Side-chain swaps in an antibody Fv against NrdH-redoxin

The target was NrdH-redoxin from Bacillota: MAHKVEVYVQPGCADCRQAEEFLRELGIPFESYDVTADPEAYDRLVNRYESRVTATVVIDGQVFRGFGRNREAIARALQD

The starting Fv, with its heavy and light chains each numbered sequentially: VH: QVQLVQSGAEVKKPGASVKLSCKASGFTSNAFAISWVRQAPGQGLEWMGEIDLEDGVTNYAQKFQGRVTITADTSTSTAYMELSSLRSEDTAVYYCARSPASISDPDTQSFSTELKSWGQGTLVTVSS VL: DIQMTQSPSSLSASVGDKVTITCHASQGISFLLAWYQQKPGKAPKPLIYAASSLFSGVPSRFSGGGSGADYTLTISSLQPEDFATYYCQQTLELPMTFGQGTKVEIK

Predicted structure:
Amino acid sequence: MAHKVEVYVQPGCADCRQAEEFLRELGIPFESYDVTADPEAYDRLVNRYESRVTATVVIDGQVFRGFGRNREAIARALQD
Amino acid sequence: QVQLVQSGAEVKKPGASVKLSCKASGFTSNAFAISWVRQAPGQGLEWMGEIDLEDGVTNYAQKFQGRVTITADTSTSTAYMELSSLRSEDTAVYYCARSPASISDPDTQSFSTELKSWGQGTLVTVSS
Amino acid sequence: DIQMTQSPSSLSASVGDKVTITCHASQGISFLLAWYQQKPGKAPKPLIYAASSLFSGVPSRFSGGGSGADYTLTISSLQPEDFATYYCQQTLELPMTFGQGTKVEIK
Repeated sequence: MAHKVEVYVQPGCADCRQAEEFLRELGIPFESYDVTADPEAYDRLVNRYESRVTATVVIDGQVFRGFGRNREAIARALQD
Repeated sequence: QVQLVQSGAEVKKPGASVKLSCKASGFTSNAFAISWVRQAPGQGLEWMGEIDLEDGVTNYAQKFQGRVTITADTSTSTAYMELSSLRSEDTAVYYCARSPASISDPDTQSFSTELKSWGQGTLVTVSS
Repeated sequence: DIQMTQSPSSLSASVGDKVTITCHASQGISFLLAWYQQKPGKAPKPLIYAASSLFSGVPSRFSGGGSGADYTLTISSLQPEDFATYYCQQTLELPMTFGQGTKVEIK
């Protein structure tokens, strides 16, 4: 089952590294967007997803603000 | 569209407290934060703090730590700001404004972001 | 905390003039900068976010630019309704911090 997974990150973000590592260990393909280097990614994060938190994980359009606090919910979303 | 409607003007004596309200309407979820920004007569904008309506987490500017308390009632979509031990220097227009959801978590990072929607402002006058 | 410094603090201009206001951050903020317009007795009105993106309904004579720590707001042909005070804000981190403001007055 293929999911569309996006991770919104910035340099120095421990939660962001943890999110990416988790997805890599599970073999889940994802796009990673540095919101301090990509104005369009910043715009999506702030305006489309109504978030100002990194990491923010988006799975098939479902928004998880913060990875560690949502780890179990994210894992469940990926099992569908 | 989100609208923010603030409580009416207040006149207070030094040493009193004031509690202002900011009611949000026209939104589709509680995934946003409310900031309080004040402006003394003829002066610039000064951020006081914020509350996230999703998880209730607050952040305060260091200058106001210990004097300001920001709360929310999610059932009425209303944020409150209480400022204690008022002084004449606290005479200002107090604005509430909306930003995207924020989290206070040691591993995450939050942007300050722009303030998209502003309330009409509430004048608080502190005089003897 | 990131300190924001605007210049000039005030300026006088005529209708039709090109006006440029600068904003300096105490550290690099990438493109994470917003601009607001404020008229007396009114709440600030958002103009620009992400250094150069216009908010909906903002006239195209307003433009933003810059990078790193240094940013500009430009009004290409000043109109009577543009006489106001303008504020920048860094949008990178808390606490939210604003420039001191630039008052644009009629000459």

All structures and changes in binding described here were predicted by a computer model, and none was measured experimentally.

Step 1 put asparagine in place of heavy Ser110 and tyrosine in place of heavy Phe111, both in CDR-H3. The pair underperformed in silico against the starting design, the initial reference. Asparagine, like serine, only grazed the target. The tyrosine hydrogen-bonded to target Gln10 but left target Thr36 and Thr54, while heavy Gln109 lost its bonds to target Gln10 and Gly12.

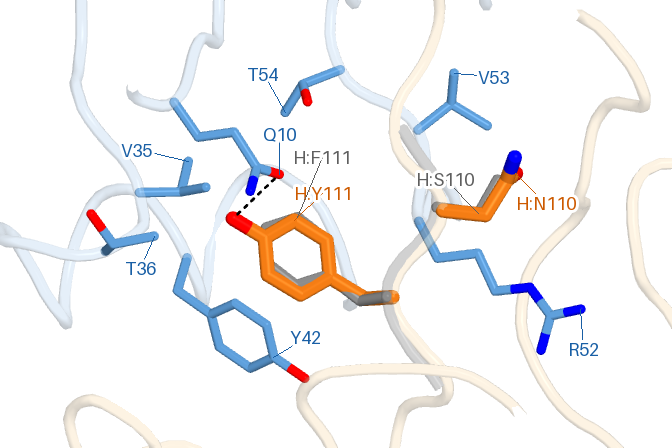
Heavy Ser110 to asparagine and Phe111 to tyrosine, with old side chains gray, new ones orange and target residues, including Gln10, Tyr42 and Arg52, blue. In every panel, a dashed line is a polar contact in that particular model; the text counts only contacts that most of the models share.

Step 2 tried glutamate in place of heavy Pro100 and serine in place of both heavy Gln109 and light Phe31. The calculation strongly disfavored it. Glutamate kept proline's contacts, but heavy Ser109 no longer reached target Gly12 or Cys13. In CDR-L1, serine gave up the whole patch that the ring had covered, target Thr36 to Pro39 and Tyr42.

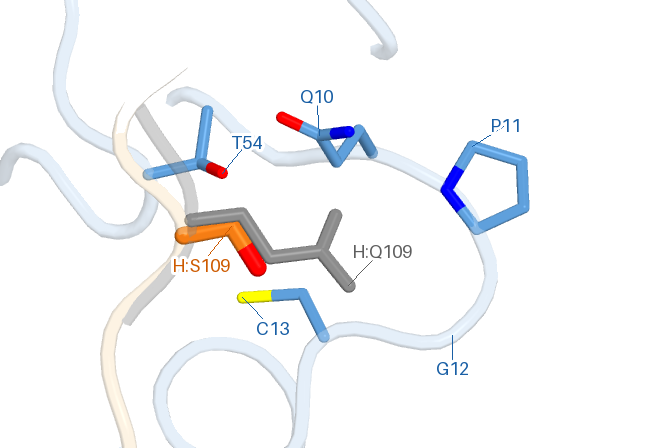
Heavy Gln109 to serine, with target Gln10, Gly12, Cys13 and Thr54.

With glutamine in place of heavy Thr113, step 3 was less likely to bind, by the model. The longer side chain lay against target Val46 instead of Arg52, and heavy Ser112 lost its backbone hydrogen bond to that arginine. A looser hold on it may have been the cost.

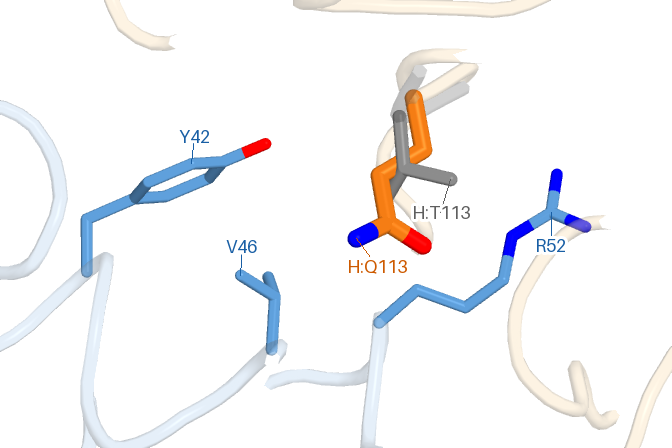
Heavy Thr113 to glutamine, with target Tyr42, Val46 and Arg52.

Glycine in place of heavy Ser112, in step 4, left the prediction about level and was not kept. This position's backbone bond to target Arg52 disappeared, but heavy Phe111 gained one, perhaps compensating.

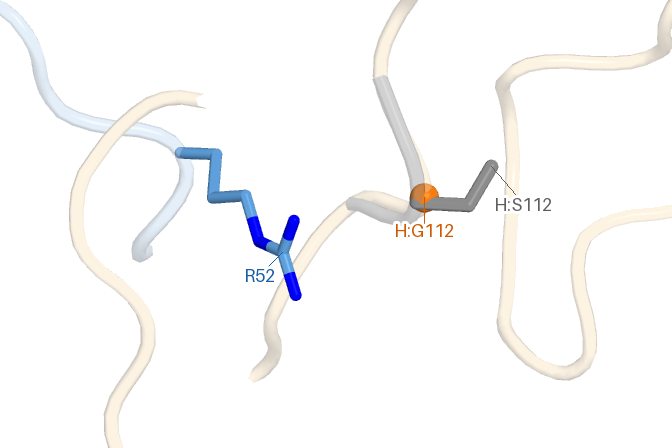
Heavy Ser112 to glycine, beside target Arg52.

Step 5 put serine in place of light Tyr49, a framework residue. The calculation was essentially indifferent, so tyrosine stayed. A hydrogen bond and packing with target Asp43 were lost, suggesting that they mattered little or were offset by a new contact between heavy Thr113 and target Val46.

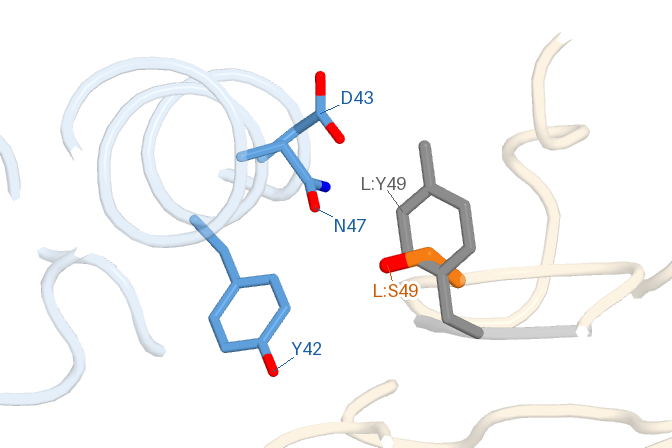
Light Tyr49 to serine, with target Tyr42, Asp43 and Asn47.

Step 6 combined valine in place of heavy Phe111 with leucine in place of light Phe31, and underperformed badly in silico. The heavy-chain ring had nestled among target Gln10, Val35, Thr36, Tyr42, Arg52 and Thr54, whereas valine reached only Arg52. The leucine retained just target Pro39, so both positions let go of target Tyr42.

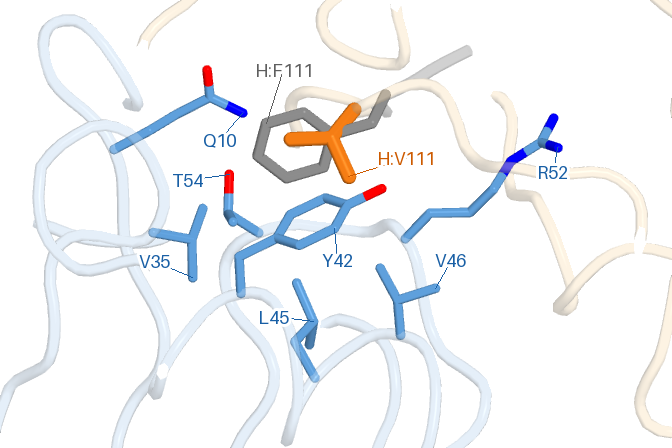
Heavy Phe111 to valine, with target Gln10, Val35, Tyr42 and Arg52.

In step 7, methionine in place of heavy Glu54 and asparagine in place of heavy Asp105 roughly tied with the reference in silico, and neither was retained. Methionine gave CDR-H2 a contact with target Arg65, to no evident benefit, while position 105 remained at the fringe of target Arg69.

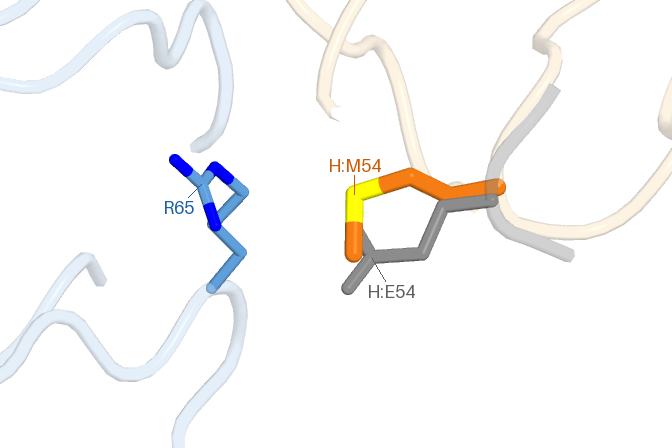
Heavy Glu54 to methionine, beside target Arg65.

Step 8, glutamate in place of heavy Asp107 and asparagine in place of light Leu32, was disfavored by the calculation. Glutamate kept the backbone bond to target Asp15 and traded contact with target Ala14 for a hydrogen bond to Gln18. The polar asparagine largely lost leucine's contact with target Tyr42, whose ring probably suited a nonpolar neighbor better.

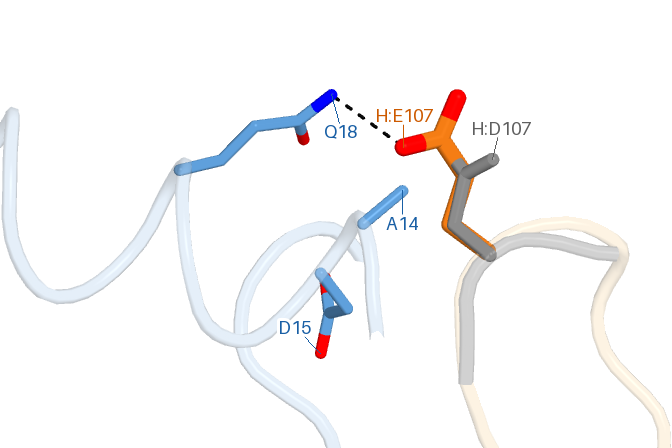
Heavy Asp107 to glutamate, with target Ala14, Asp15 and Gln18.

Step 9 tried asparagine in place of heavy Ser110 alone. It outperformed the reference in silico and replaced it. The residue still only skimmed target Arg52 and Val53, so its own contacts did not explain the gain. The effect may have been indirect, as heavy Phe111 added contact with target Leu45 and a backbone bond to Arg52. This result also pointed to the tyrosine as the liability in step 1.

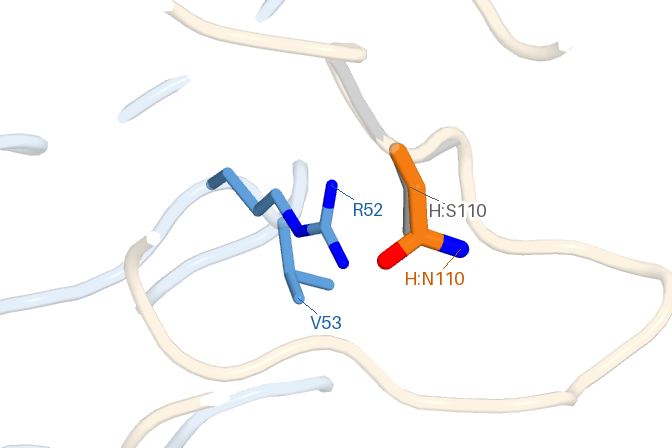
Heavy Ser110 to asparagine, with target Arg52 and Val53.

Step 10 put tyrosine in place of heavy Thr108, threonine in place of heavy Phe111 and tryptophan in place of heavy Ser112. By the model, binding became far less likely. The new tyrosine reached target Gly66 and Arg69, and the tryptophan leaned on target Arg52. However, threonine kept only target Tyr42 and Arg52 from phenylalanine's pocket, and heavy Asp107 lost its packing against target Ala14 and Asp15.

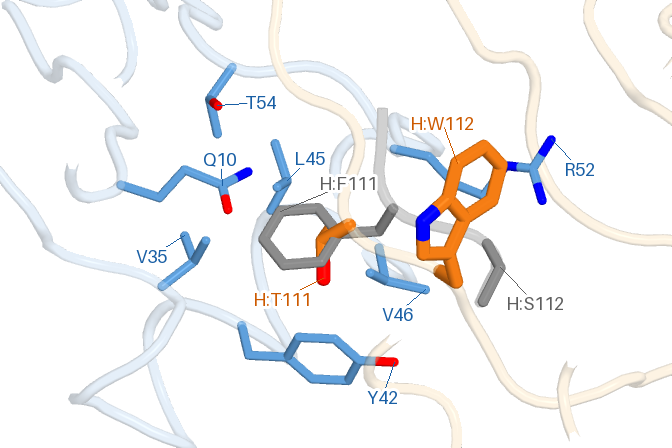
Heavy Phe111 to threonine and Ser112 to tryptophan, with target Val35, Tyr42 and Arg52.

Leucine in place of heavy Ile103, serine in place of light Leu32 and glutamine in place of light Leu94 made up step 11, which the calculation heavily disfavored. Heavy Leu103 preserved contact with target Val53 and Arg69, and light position 94 stayed peripheral. The clearest local loss was at light Ser32, apparently too small to reach target Tyr42, though no swap was isolated.

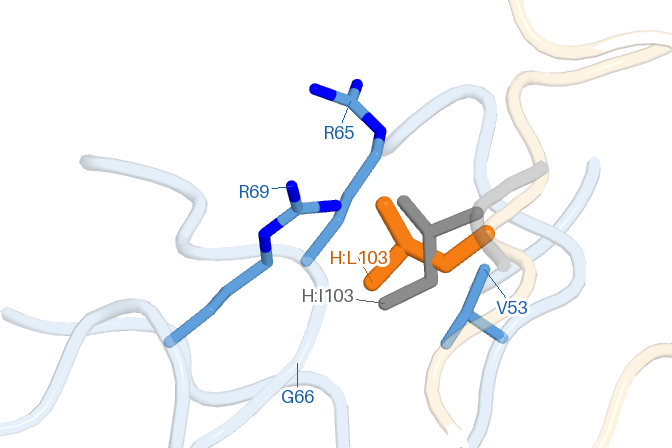
Heavy Ile103 to leucine, with target Val53, Arg65 and Arg69.

In step 12, phenylalanine in place of light Leu92, in CDR-L3, underperformed in silico. Leucine had only brushed target Gln10, and the ring found no lasting partner. Heavy Lys116 lost a bond to the backbone of target Val46, but these small changes left the result largely unexplained.

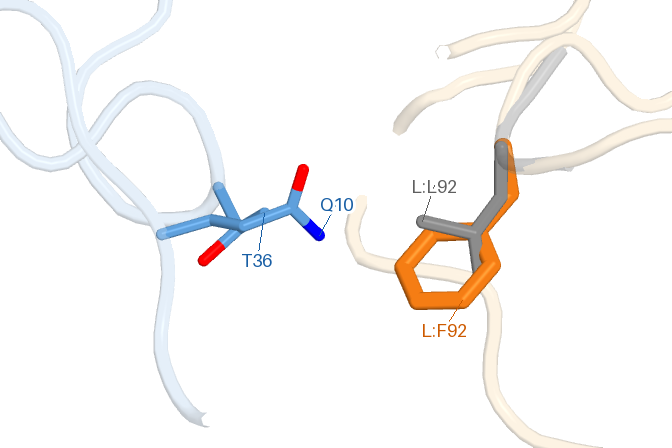
Light Leu92 to phenylalanine, with target Gln10 and Thr36.

Step 13 introduced methionine in place of heavy Ile103 and glutamine in place of both heavy Phe111 and heavy Lys116. The model judged it much less likely to bind. Methionine added contact with target Arg65 and Gly66. Heavy Gln111 hydrogen-bonded to target Gln10 but abandoned the nonpolar surfaces of Val35, Tyr42 and Leu45, and heavy Gln116 lost lysine's bonds to target Val46 and Asn47.

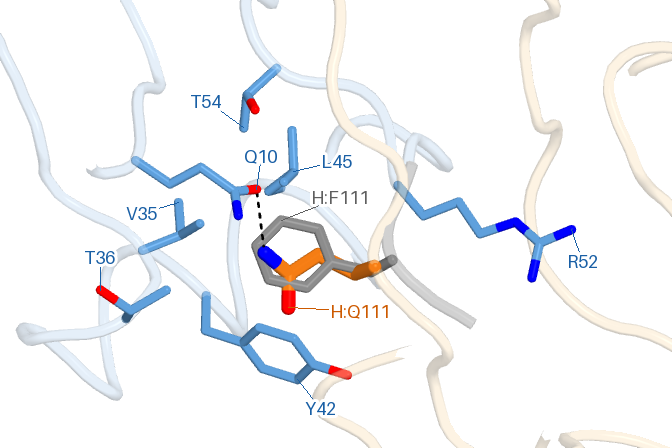
Heavy Phe111 to glutamine, with target Gln10, Val35, Tyr42 and Leu45.

Phenylalanine in place of light Leu32, in step 14, made no appreciable difference to the calculation and was dropped. The ring kept target Tyr42 and added Thr36, but heavy Phe111 lost its own contact with that tyrosine, so the extra bulk seemed mainly to redistribute the packing.

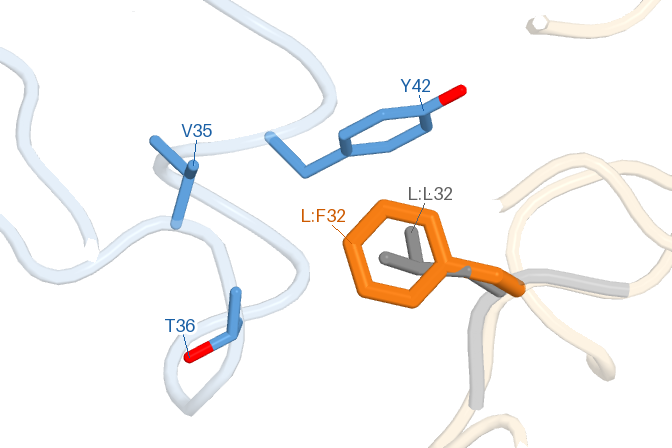
Light Leu32 to phenylalanine, with target Val35, Thr36 and Tyr42.

Step 15 had arginine in place of heavy Ile103, tyrosine in place of heavy Thr113 and methionine in place of light Phe31. It underperformed by a wide margin in silico. The arginine brought a positive charge close to target Arg69, a likely source of repulsion, and methionine held none of the ring's contacts around target Pro39. Tyrosine, like threonine, rested against target Arg52.

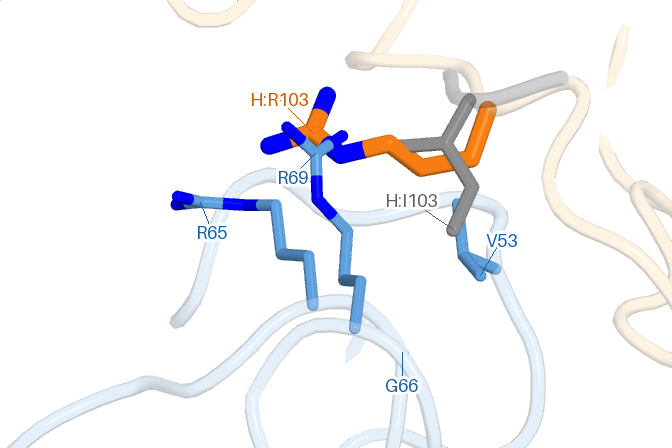
Heavy Ile103 to arginine, with target Val53, Arg65 and Arg69.

Step 16 joined tyrosine in place of heavy Phe111, leucine in place of light Phe31 and isoleucine in place of light Leu32. The set was strongly disfavored by the calculation. Tyrosine again bonded to target Gln10 while leaving Thr36 and Thr54. Isoleucine maintained contact with target Tyr42, but light Leu31 scarcely reached target Pro39, probably compounding the cost of the tyrosine swap.

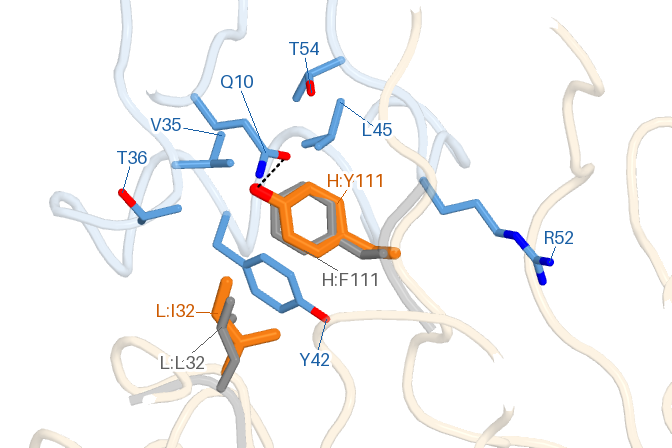
Heavy Phe111 to tyrosine and light Leu32 to isoleucine, with target Gln10, Thr36 and Tyr42.

Step 17 put alanine in place of heavy Pro100, leucine in place of heavy Phe111 and lysine in place of light Ser53. The calculation favored it, and all three entered the reference. In CDR-L2, where serine had made no stable contact, lysine lay along target Pro39 and Asp43 and formed a salt bridge with Glu40. Alanine matched proline's contacts. Leucine filled less of the pocket but kept target Tyr42 and the backbone bonds to Arg52. Pairing a positive charge with this acidic helix was a plausible source of the gain, although the lysine was never tested alone.

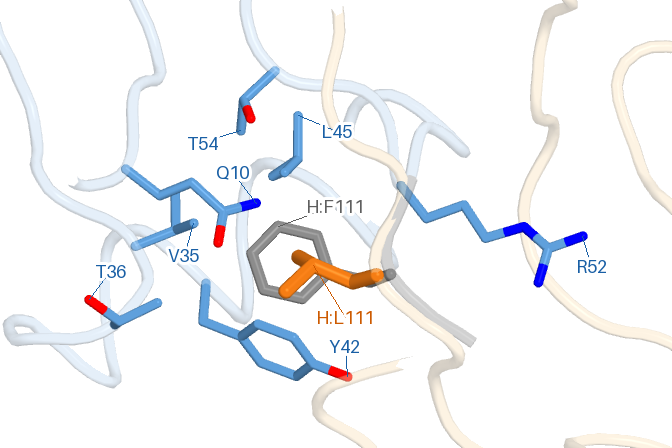
Heavy Phe111 to leucine, with target Val35, Tyr42, Leu45 and Arg52.

With asparagine in place of heavy Asp107 and isoleucine in place of heavy Gln109, step 18 was more likely to bind, by the model, and became the reference. Asparagine made the same contacts with target Ala14 and Asp15, possibly with less repulsion now that it carried no negative charge. Isoleucine shed some hydrogen bonding, including to target Gly12, but stayed against Gln10 and Cys13 and kept the backbone pairing with Thr54. The two contributions could not be separated.

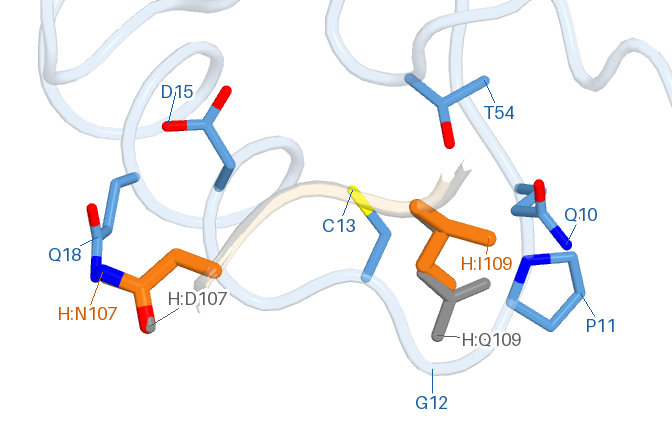
Heavy Asp107 to asparagine and Gln109 to isoleucine, with target Gln10, Cys13, Asp15 and Thr54.

That design was the best overall and far outperformed the start in silico, with a confidently predicted interface. It carried heavy Ala100, Asn107, Ile109, Asn110 and Leu111, together with light Lys53.

The final sequence: VH: QVQLVQSGAEVKKPGASVKLSCKASGFTSNAFAISWVRQAPGQGLEWMGEIDLEDGVTNYAQKFQGRVTITADTSTSTAYMELSSLRSEDTAVYYCARSAASISDPNTINLSTELKSWGQGTLVTVSS VL: DIQMTQSPSSLSASVGDKVTITCHASQGISFLLAWYQQKPGKAPKPLIYAASKLFSGVPSRFSGGGSGADYTLTISSLQPEDFATYYCQQTLELPMTFGQGTKVEIK

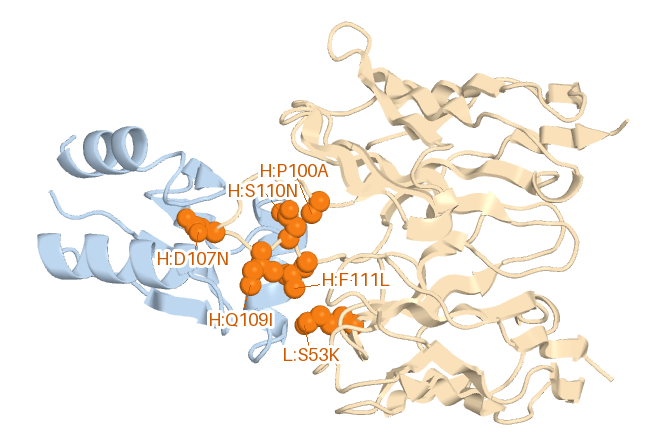
The whole final complex, with the target pale blue, the binder pale orange and side chains that differ from the start as orange spheres.

Overall, the predictions favored a binder whose CDR-H3 backbone hydrogen-bonded to target Asp15, Arg52 and Thr54, supported by salt bridges from heavy Glu50 to target Arg52 and from heavy Arg98 to target Glu50. Around target Tyr42 they favored nonpolar side chains: phenylalanine at light 31, leucine or phenylalanine at light 32, and phenylalanine or, with its accompanying swaps, leucine at heavy 111. The preferred designs also had lysine at light 53 facing the acidic helix, neutral asparagine at heavy 107 beside target Asp15, and isoleucine at heavy 103 and 109. Only asparagine at heavy 110 improved the prediction as a lone swap.

The calculations argued against tyrosine at heavy 111, glutamine at heavy 113 and phenylalanine at light 92. On the less certain evidence of combined swaps, they also disfavored removing the ring at light 31, using small or polar residues at light 32 or heavy 111, and placing a positive charge at heavy 103, next to target Arg69.